# Reading substitutions in a minibinder against a bacterial cupin

The target is a bacterial cupin domain-containing protein.

Target sequence: MSTEFSKGKVAIVGQSEDLNWFNTLPGEQMAIRVHSRDVGGAFTIIEVRVPPFIGPPLHYHEEREEIFEVLEGRFRFHCAGEEFEVTPGRSVVVPRNSVHGWVNLGPEAARLLFTFVSLINHSKQMKR

Starting binder sequence: MKEKLKRYGEIKRSLLKNPQYPVDPDEVASLFRDLMTSSDTEIMNKAIDFTEVIDKVLKKRNQ

Computed backbone of the complex, before any changes:
Amino acid sequence: MSTEFSKGKVAIVGQSEDLNWFNTLPGEQMAIRVHSRDVGGAFTIIEVRVPPFIGPPLHYHEEREEIFEVLEGRFRFHCAGEEFEVTPGRSVVVPRNSVHGWVNLGPEAARLLFTFVSLINHSKQMKR
Amino acid sequence: MKEKLKRYGEIKRSLLKNPQYPVDPDEVASLFRDLMTSSDTEIMNKAIDFTEVIDKVLKKRNQ
Repeated sequence: MSTEFSKGKVAIVGQSEDLNWFNTLPGEQMAIRVHSRDVGGAFTIIEVRVPPFIGPPLHYHEEREEIFEVLEGRFRFHCAGEEFEVTPGRSVVVPRNSVHGWVNLGPEAARLLFTFVSLINHSKQMKR
Repeated sequence: MKEKLKRYGEIKRSLLKNPQYPVDPDEVASLFRDLMTSSDTEIMNKAIDFTEVIDKVLKKRNQ
């Protein structure tokens, strides 16, 4: 039946200082600004500090959208066979099931904010 | 991908039992990065939860 998404009446204030940074590879760092457990699993907001010329391999996600915002620097995004450059002030929405990736174009380290949204399954057309 | 989540969970569990359990930081970082590119949202969410625990234990033992 219907699931109950969190019904909190209080704003969640994501952190921007004293973040807990953890290393990813190589020299890339991530910190969680809003953890999914605090919002009923609906989304997570992560900041990434990205060394020059670094980015994830191409990948896709089946059950979530991703929203990217460049905070500092210059990135090249790939999505569904298209490539484009993104700088601060623009948002990128990657649809689920779209193969994508991004890379810091450098020459300096950059900052990227991304949100991934885990939408609640809408229907069970089969057994429930 | 499920095997990577299983290994990452084993690291978490080992650290909870023994905070001095030897951990290869390159392995931890690689596992997390791979898991974060998973097409399965539940795998990714669990990886985030495991990382929070692992990082908390590792930071405490350095105090």

Every structure and every effect on binding described here comes from computational prediction, not from measurement.

## 1. S30E

May I ask whether S30E is bad news for binding? No, it is predicted to be neither good nor bad. In the binder's second helix, S30 only grazes target L25, and glutamate only grazes target T24. Binder R33 also loses its salt bridge to target E28, at no apparent cost. The starting binder remains the parent sequence.

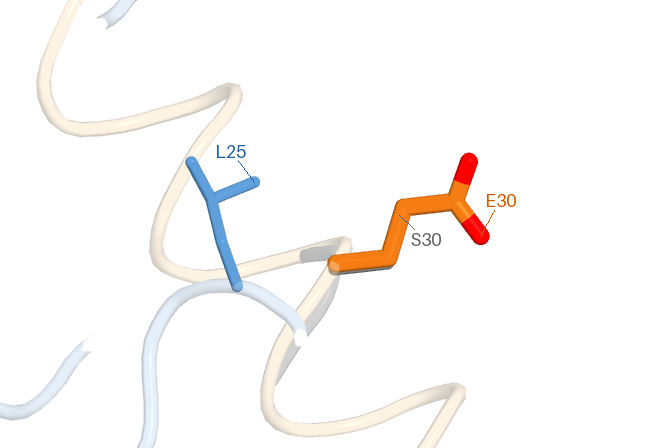
S30E beside target L25, with the old side chain in gray, the new one in orange and target residues in blue. Throughout, dashed lines are the polar contacts of just the one model drawn; only those that persist from model to model count as bonds in the text.

## 2. R33H

Would you expect R33H to make a better or a worse binder? Neither; predicted binding stays comparable. Besides pairing with target E28, this second-helix arginine hydrogen-bonds to the target's G55 backbone and rests against P56. The histidine cannot be placed reliably, so contacts do not explain the tie. The parent sequence stays.

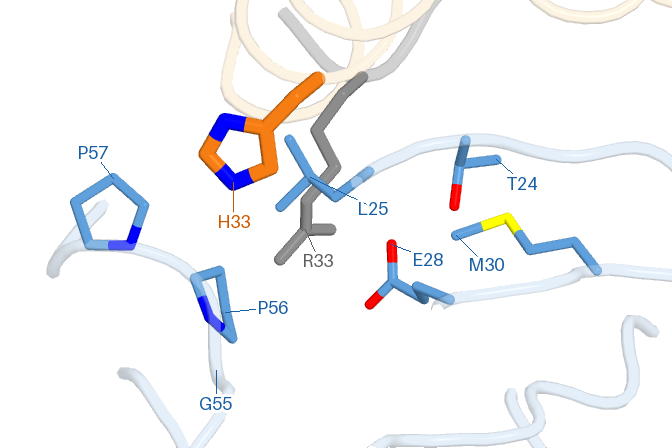
R33H near target E28, G55 and P56.

## 3. D55S

Can you order D55S without worrying about losing binding? Yes, predicted binding holds steady. In the third helix, serine preserves the aspartate's hydrogen bond to target N20 and adds contact with target F22, while binder R33 loses its salt bridge. A small polar group seems sufficient in this pose, but offers no gain, so D55 stays.

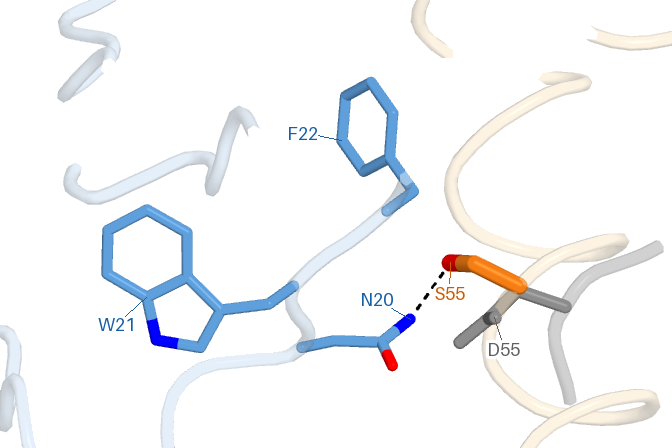
D55S with target N20, W21 and F22.

## 4. S38T

Does binding survive S38T intact? Yes, according to the prediction. S38, in the loop between the second and third helices, hydrogen-bonds to target H61 through its backbone. Threonine could offer the same backbone, although its modelled position is too uncertain to confirm this. The substitution is not carried forward.

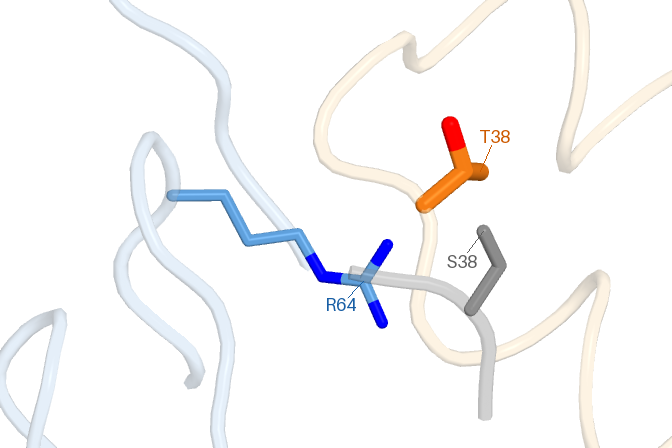
S38T beside target R64.

## 5. D49Y

What is your call on D49Y: keep, cut or indifferent? Keep; predicted binding improves. The third-helix aspartate hydrogen-bonds to target H35. Tyrosine instead lies against target I32 and H35 and hydrogen-bonds to target S36, including its backbone.

The pose shifts as well. Binder T41 gains a hydrogen bond to target R64, N45 meets target F116, and F32 trades target F22 for L25. Binder A29 leaves target T24, and R33 loses its salt bridge. The gain may reflect both a less polar residue at 49 and the new seating. This design becomes the parent sequence.

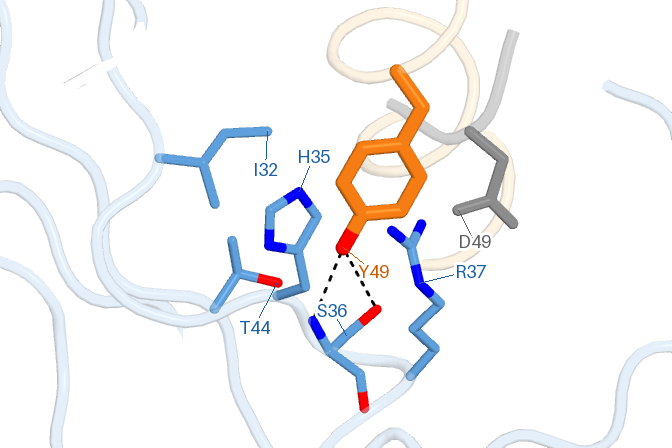
D49Y among target I32, H35 and S36.

## 6. I48K

Does I48K make the binder less effective? Yes, far less in the prediction. From the third helix, I48 nestles among target F22, I32, I46 and F116. Lysine yields no dependable pose, probably because it brings a charge into a hydrophobic cluster that has no partner for it. I48 stays.

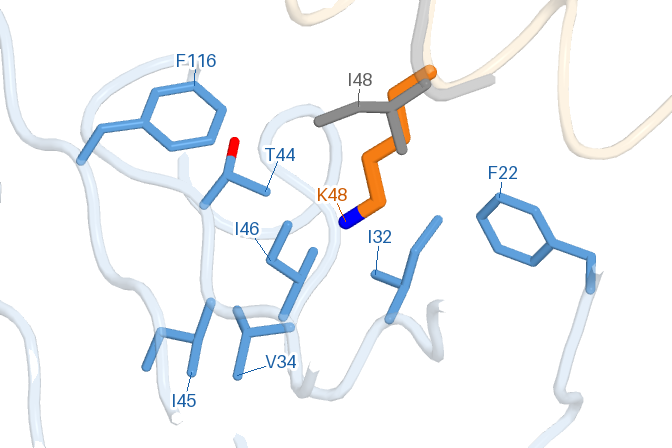
I48K, overlaid on the parent's pose, with target F22, I32, I46 and F116.

## 7. M36W

Is M36W bad news for binding? No, the predicted effect is neutral. This second-helix methionine only brushes target M30, H61 and F114. Tryptophan sits firmly against target M30, W102 and F114, and binder S39 gains contact with target H61. There is evidently room for a large ring, but extra contact need not bring an advantage. The parent sequence is unchanged.

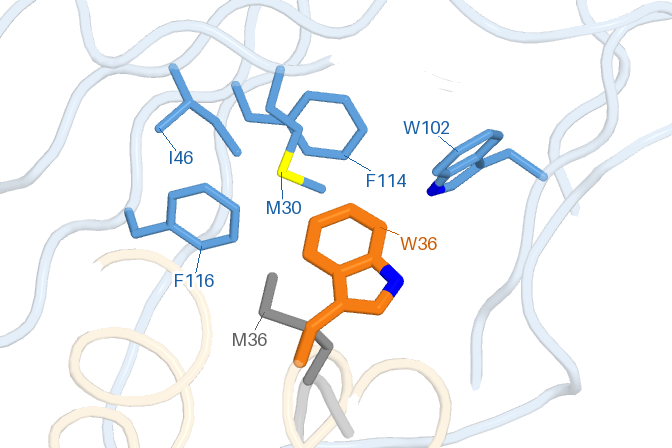
M36W near target M30, W102 and F114.

## 8. K59Q

Does K59Q give a better or a worse binder? Neither; the two are computed to be comparable. Late in the third helix, lysine hydrogen-bonds to the backbone of target W21, whereas glutamine just skims target N23. That bond appears dispensable, perhaps because water competes for it at the interface's edge. K59 is retained.

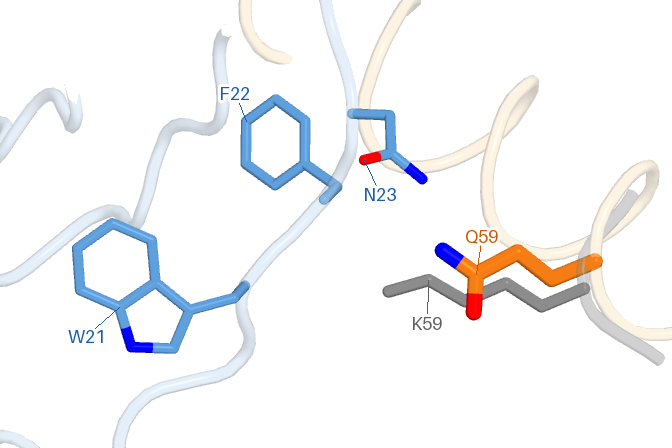
K59Q with target W21, F22 and N23.

## 9. T41D

Is it safe to order T41D? No, predicted binding drops sharply. At the start of the third helix, T41 hydrogen-bonds to target R64 and fits against target F116 and S118. Aspartate might seem a natural partner for arginine, yet the variant has no reliable placement. It probably suffers from losing threonine's methyl group and putting a charge beside an aromatic ring. T41 stays.

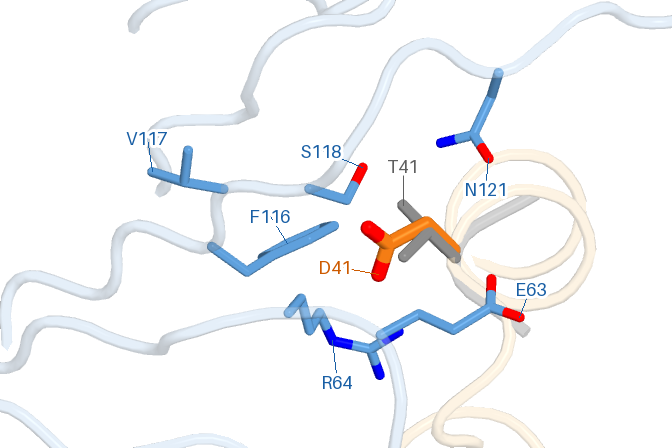
T41D, overlaid on the parent's pose, with target R64, F116 and S118.

## 10. E52L

Does binding come through E52L intact? Yes, it is modelled as about the same. Glutamate and leucine both lean on target F22 from the third helix, so the charge seems unnecessary. Elsewhere, binder S39 gains a hydrogen bond to the target's E62 backbone, and Y49 loses contact with target H35. The parent sequence keeps E52.

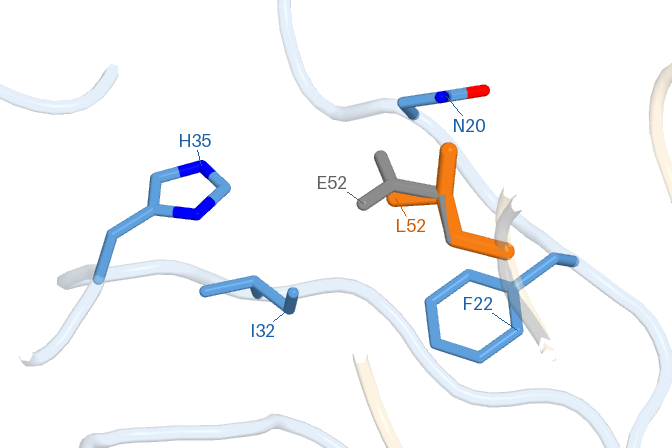
E52L with target N20, F22 and H35.

## 11. D40E

Would you keep D40E, cut it or shrug? Cut; predicted binding is much worse. D40, in the loop before the third helix, has no consistent target contact, and the glutamate variant cannot be positioned with confidence. Contacts do not explain this result. Aspartate often caps the start of a helix, so one possibility is that D40 supports the binder's own shape. It stays.

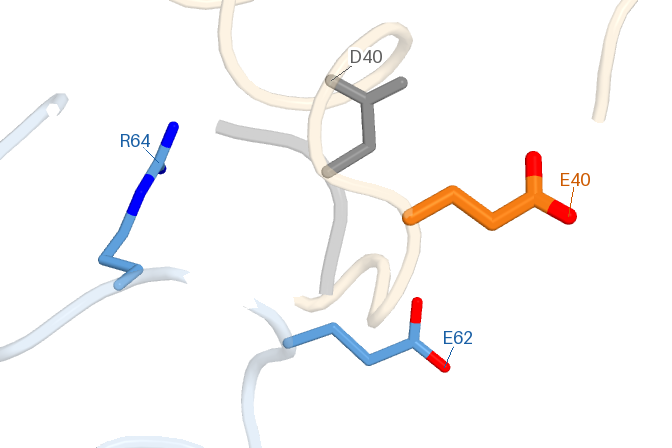
D40E near target E62 and R64.

## 12. D55Q

Does D55Q leave the binder less effective? Yes, the prediction is weaker. In the current pose, D55 touches target F22 and N23 and hydrogen-bonds to both the side chain and backbone of N23. Glutamine retains only the F22 contact.

The binder also shifts, regaining some starting contacts but losing those of F32 with target L25, T41 with target R64, and N45 with target F116. Since serine is tolerated in the starting pose, glutamine's length may matter more than the lost charge. D55 is retained.

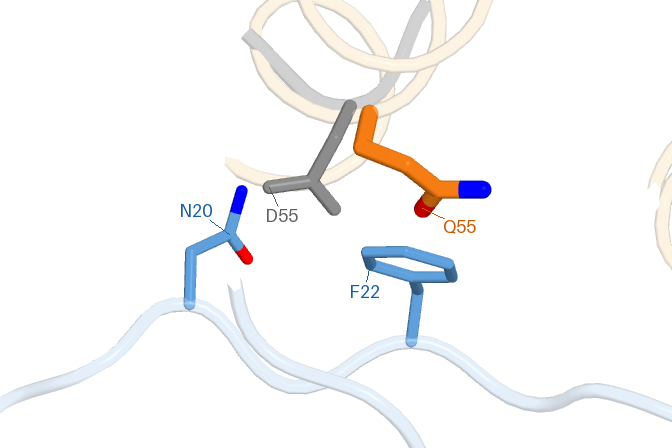
D55Q with target N20 and F22, the parent binder overlaid on the new pose.

## 13. N45L

Might N45L be bad news for binding? No, the prediction is good news. This third-helix asparagine hydrogen-bonds to target T44 and touches target F116. Leucine gives up the bond and nestles against both residues. In the binder's loop, S39 gains contact with target H61 as S38 loses its backbone bond there. A nonpolar side chain plausibly suits the F116 surface better than an amide, which is costly to strip of water. The parent sequence now carries N45L+D49Y.

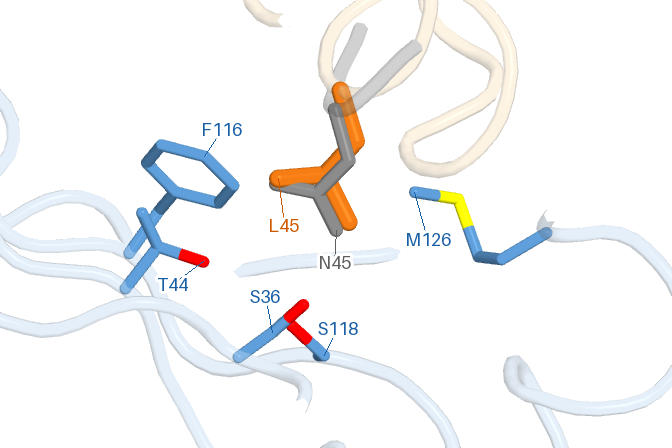
N45L with target T44, F116 and S118.

## 14. E52W

How would you judge E52W, a better or a worse binder? A much worse one, by prediction. E52 now hydrogen-bonds to target N20 and touches target F22; tryptophan keeps only the latter contact. Binder I48 loses target I32, and the loop's contact with target H61 reverts from S39 to S38. Given that leucine is tolerated, bulk disturbing the nearby hydrophobic cluster is a likelier cause than lost charge. E52 stays.

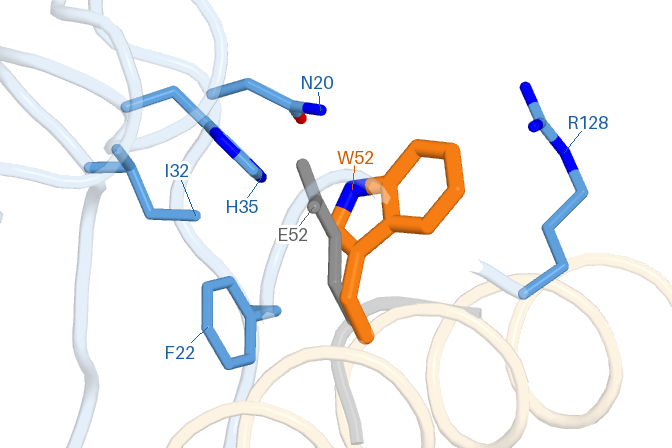
E52W with target N20, F22 and I32.

## 15. F32N

Could you order F32N without fear for binding? No, binding is expected to fall steeply. From the second helix, F32 covers target T24, L25 and M30. With asparagine, no convincing arrangement emerges. A small polar amide is probably a poor replacement for a broad ring on this largely nonpolar patch. The parent sequence keeps F32.

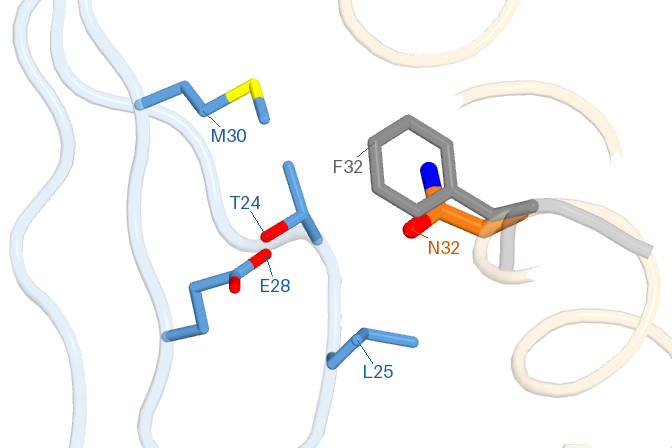
F32N, overlaid on the parent's pose, with target T24, L25 and M30.

## 16. A29V

Does binding withstand A29V? Yes, it is predicted to be essentially unchanged. This second-helix alanine lightly touches target L25 and P26, and valine settles against P26. Binder S39 and Y49 gain hydrogen bonds to target R64 and H35 respectively, while R33 loses contact with target L25. These exchanges bring no evident benefit, and A29 stays.

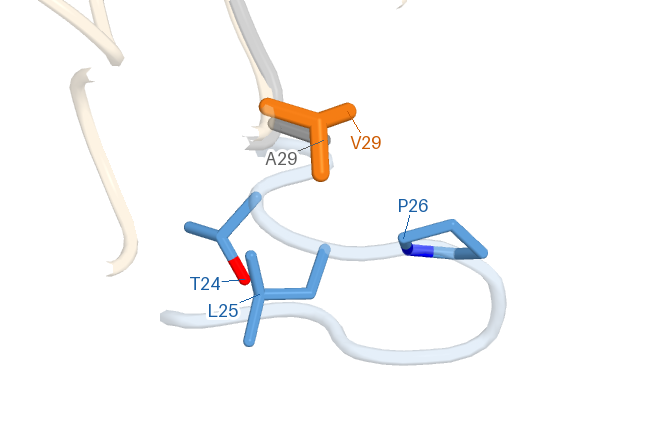
A29V with target T24, L25 and P26.

## 17. Y49L

And your call on Y49L: keep, cut or indifferent? Keep; computed binding improves. In the parent sequence, tyrosine rests against target I32 and H35. Leucine touches only H35, and binder L45 loses target T44, so the contacts do not account for the gain. As both tyrosine and leucine improve on aspartate, the site seems to favor an uncharged, hydrophobic side chain without needing a ring or hydroxyl. This design becomes the parent sequence.

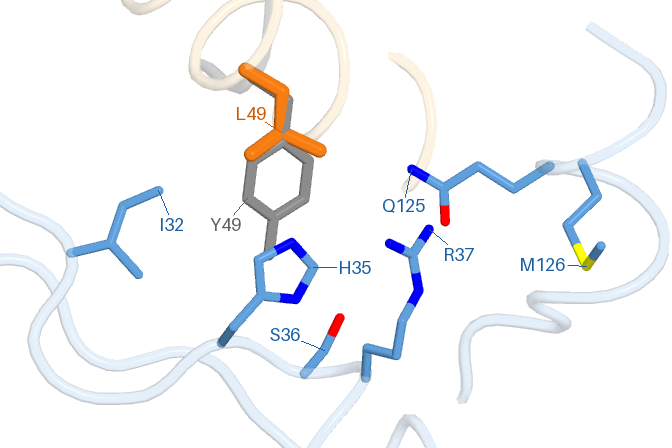
Y49L among target I32, H35 and S36.

## 18. T51Y

Does T51Y render the binder less effective? Yes, by a wide predicted margin. T51 fits against target F22 and T24 from the third helix. The tyrosine variant finds no trustworthy pose, which suggests that the ring is too large for the space threonine fills. T51 is retained.

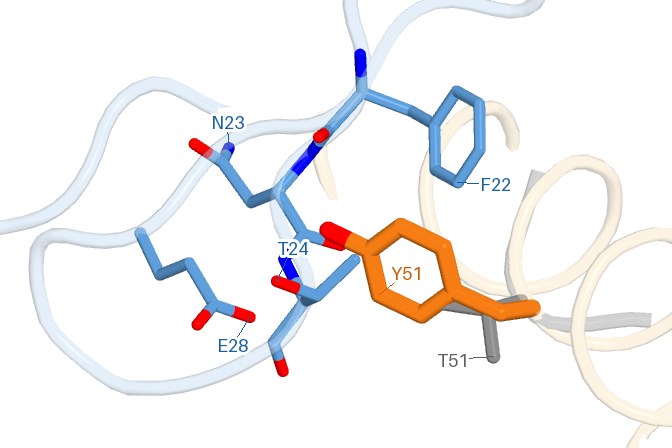
T51Y, overlaid on the parent's pose, with target F22, N23 and T24.

## 19. F32L

May I ask whether F32L is bad news for binding? Yes, predicted binding weakens. Leucine preserves the phenylalanine's contacts with target T24 and L25 but no longer reaches M30, and binder I48 loses target I32. The loss is milder than with asparagine, suggesting that position 32 needs both hydrophobicity and reach. F32 stays.

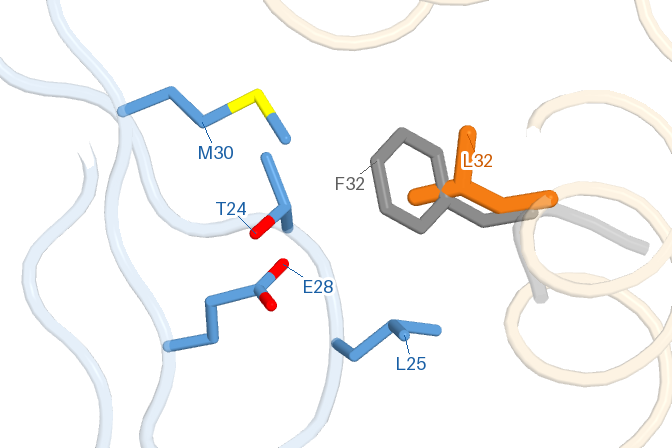
F32L with target T24, L25 and M30.

## What this target favors

The best design is the starting binder with N45L+D49L. It has a confidently modelled interface and is predicted to bind far better than the start.

Final binder sequence: MKEKLKRYGEIKRSLLKNPQYPVDPDEVASLFRDLMTSSDTEIMLKAILFTEVIDKVLKKRNQ

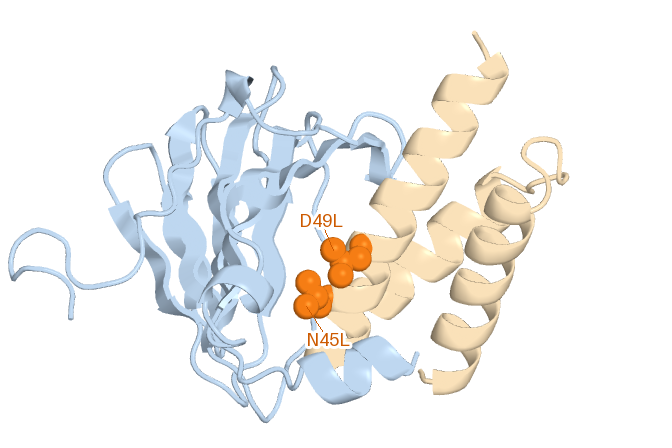
The final complex, with the target in pale blue, the binder in pale orange and the side chains changed by N45L+D49L as orange spheres.

The predictions favor a hydrophobic face on the binder's third helix. I48 sits among target F22, I32, I46 and F116, with L45 against target F116 and I120, and L49 against target H35. Binder M44, never varied, also contacts target F114 and F116. From the second helix, position 32 does best with a large aromatic side chain spanning target T24, L25 and M30.

Around this core, the predictions favor compact side chains: threonine at 41 between target R64 and F116, threonine at 51 against target F22 and T24, and a short polar residue at 55, where aspartate bonds to target N23. Position 52 accepts glutamate or leucine. The loop is best left with D40, despite its lack of steady target contact. Binder positions 29, 30, 33, 36, 38 and 59 tolerate the substitutions tried, without gain.

The changes to avoid, by these predictions, are a charge at 41 or 48, bulky rings at 51 or 52, longer side chains at 40 or 55, and a smaller one at 32. Extra contacts alone are a poor guide: the predicted gains come from putting hydrophobic residues in place of polar ones beside the existing core.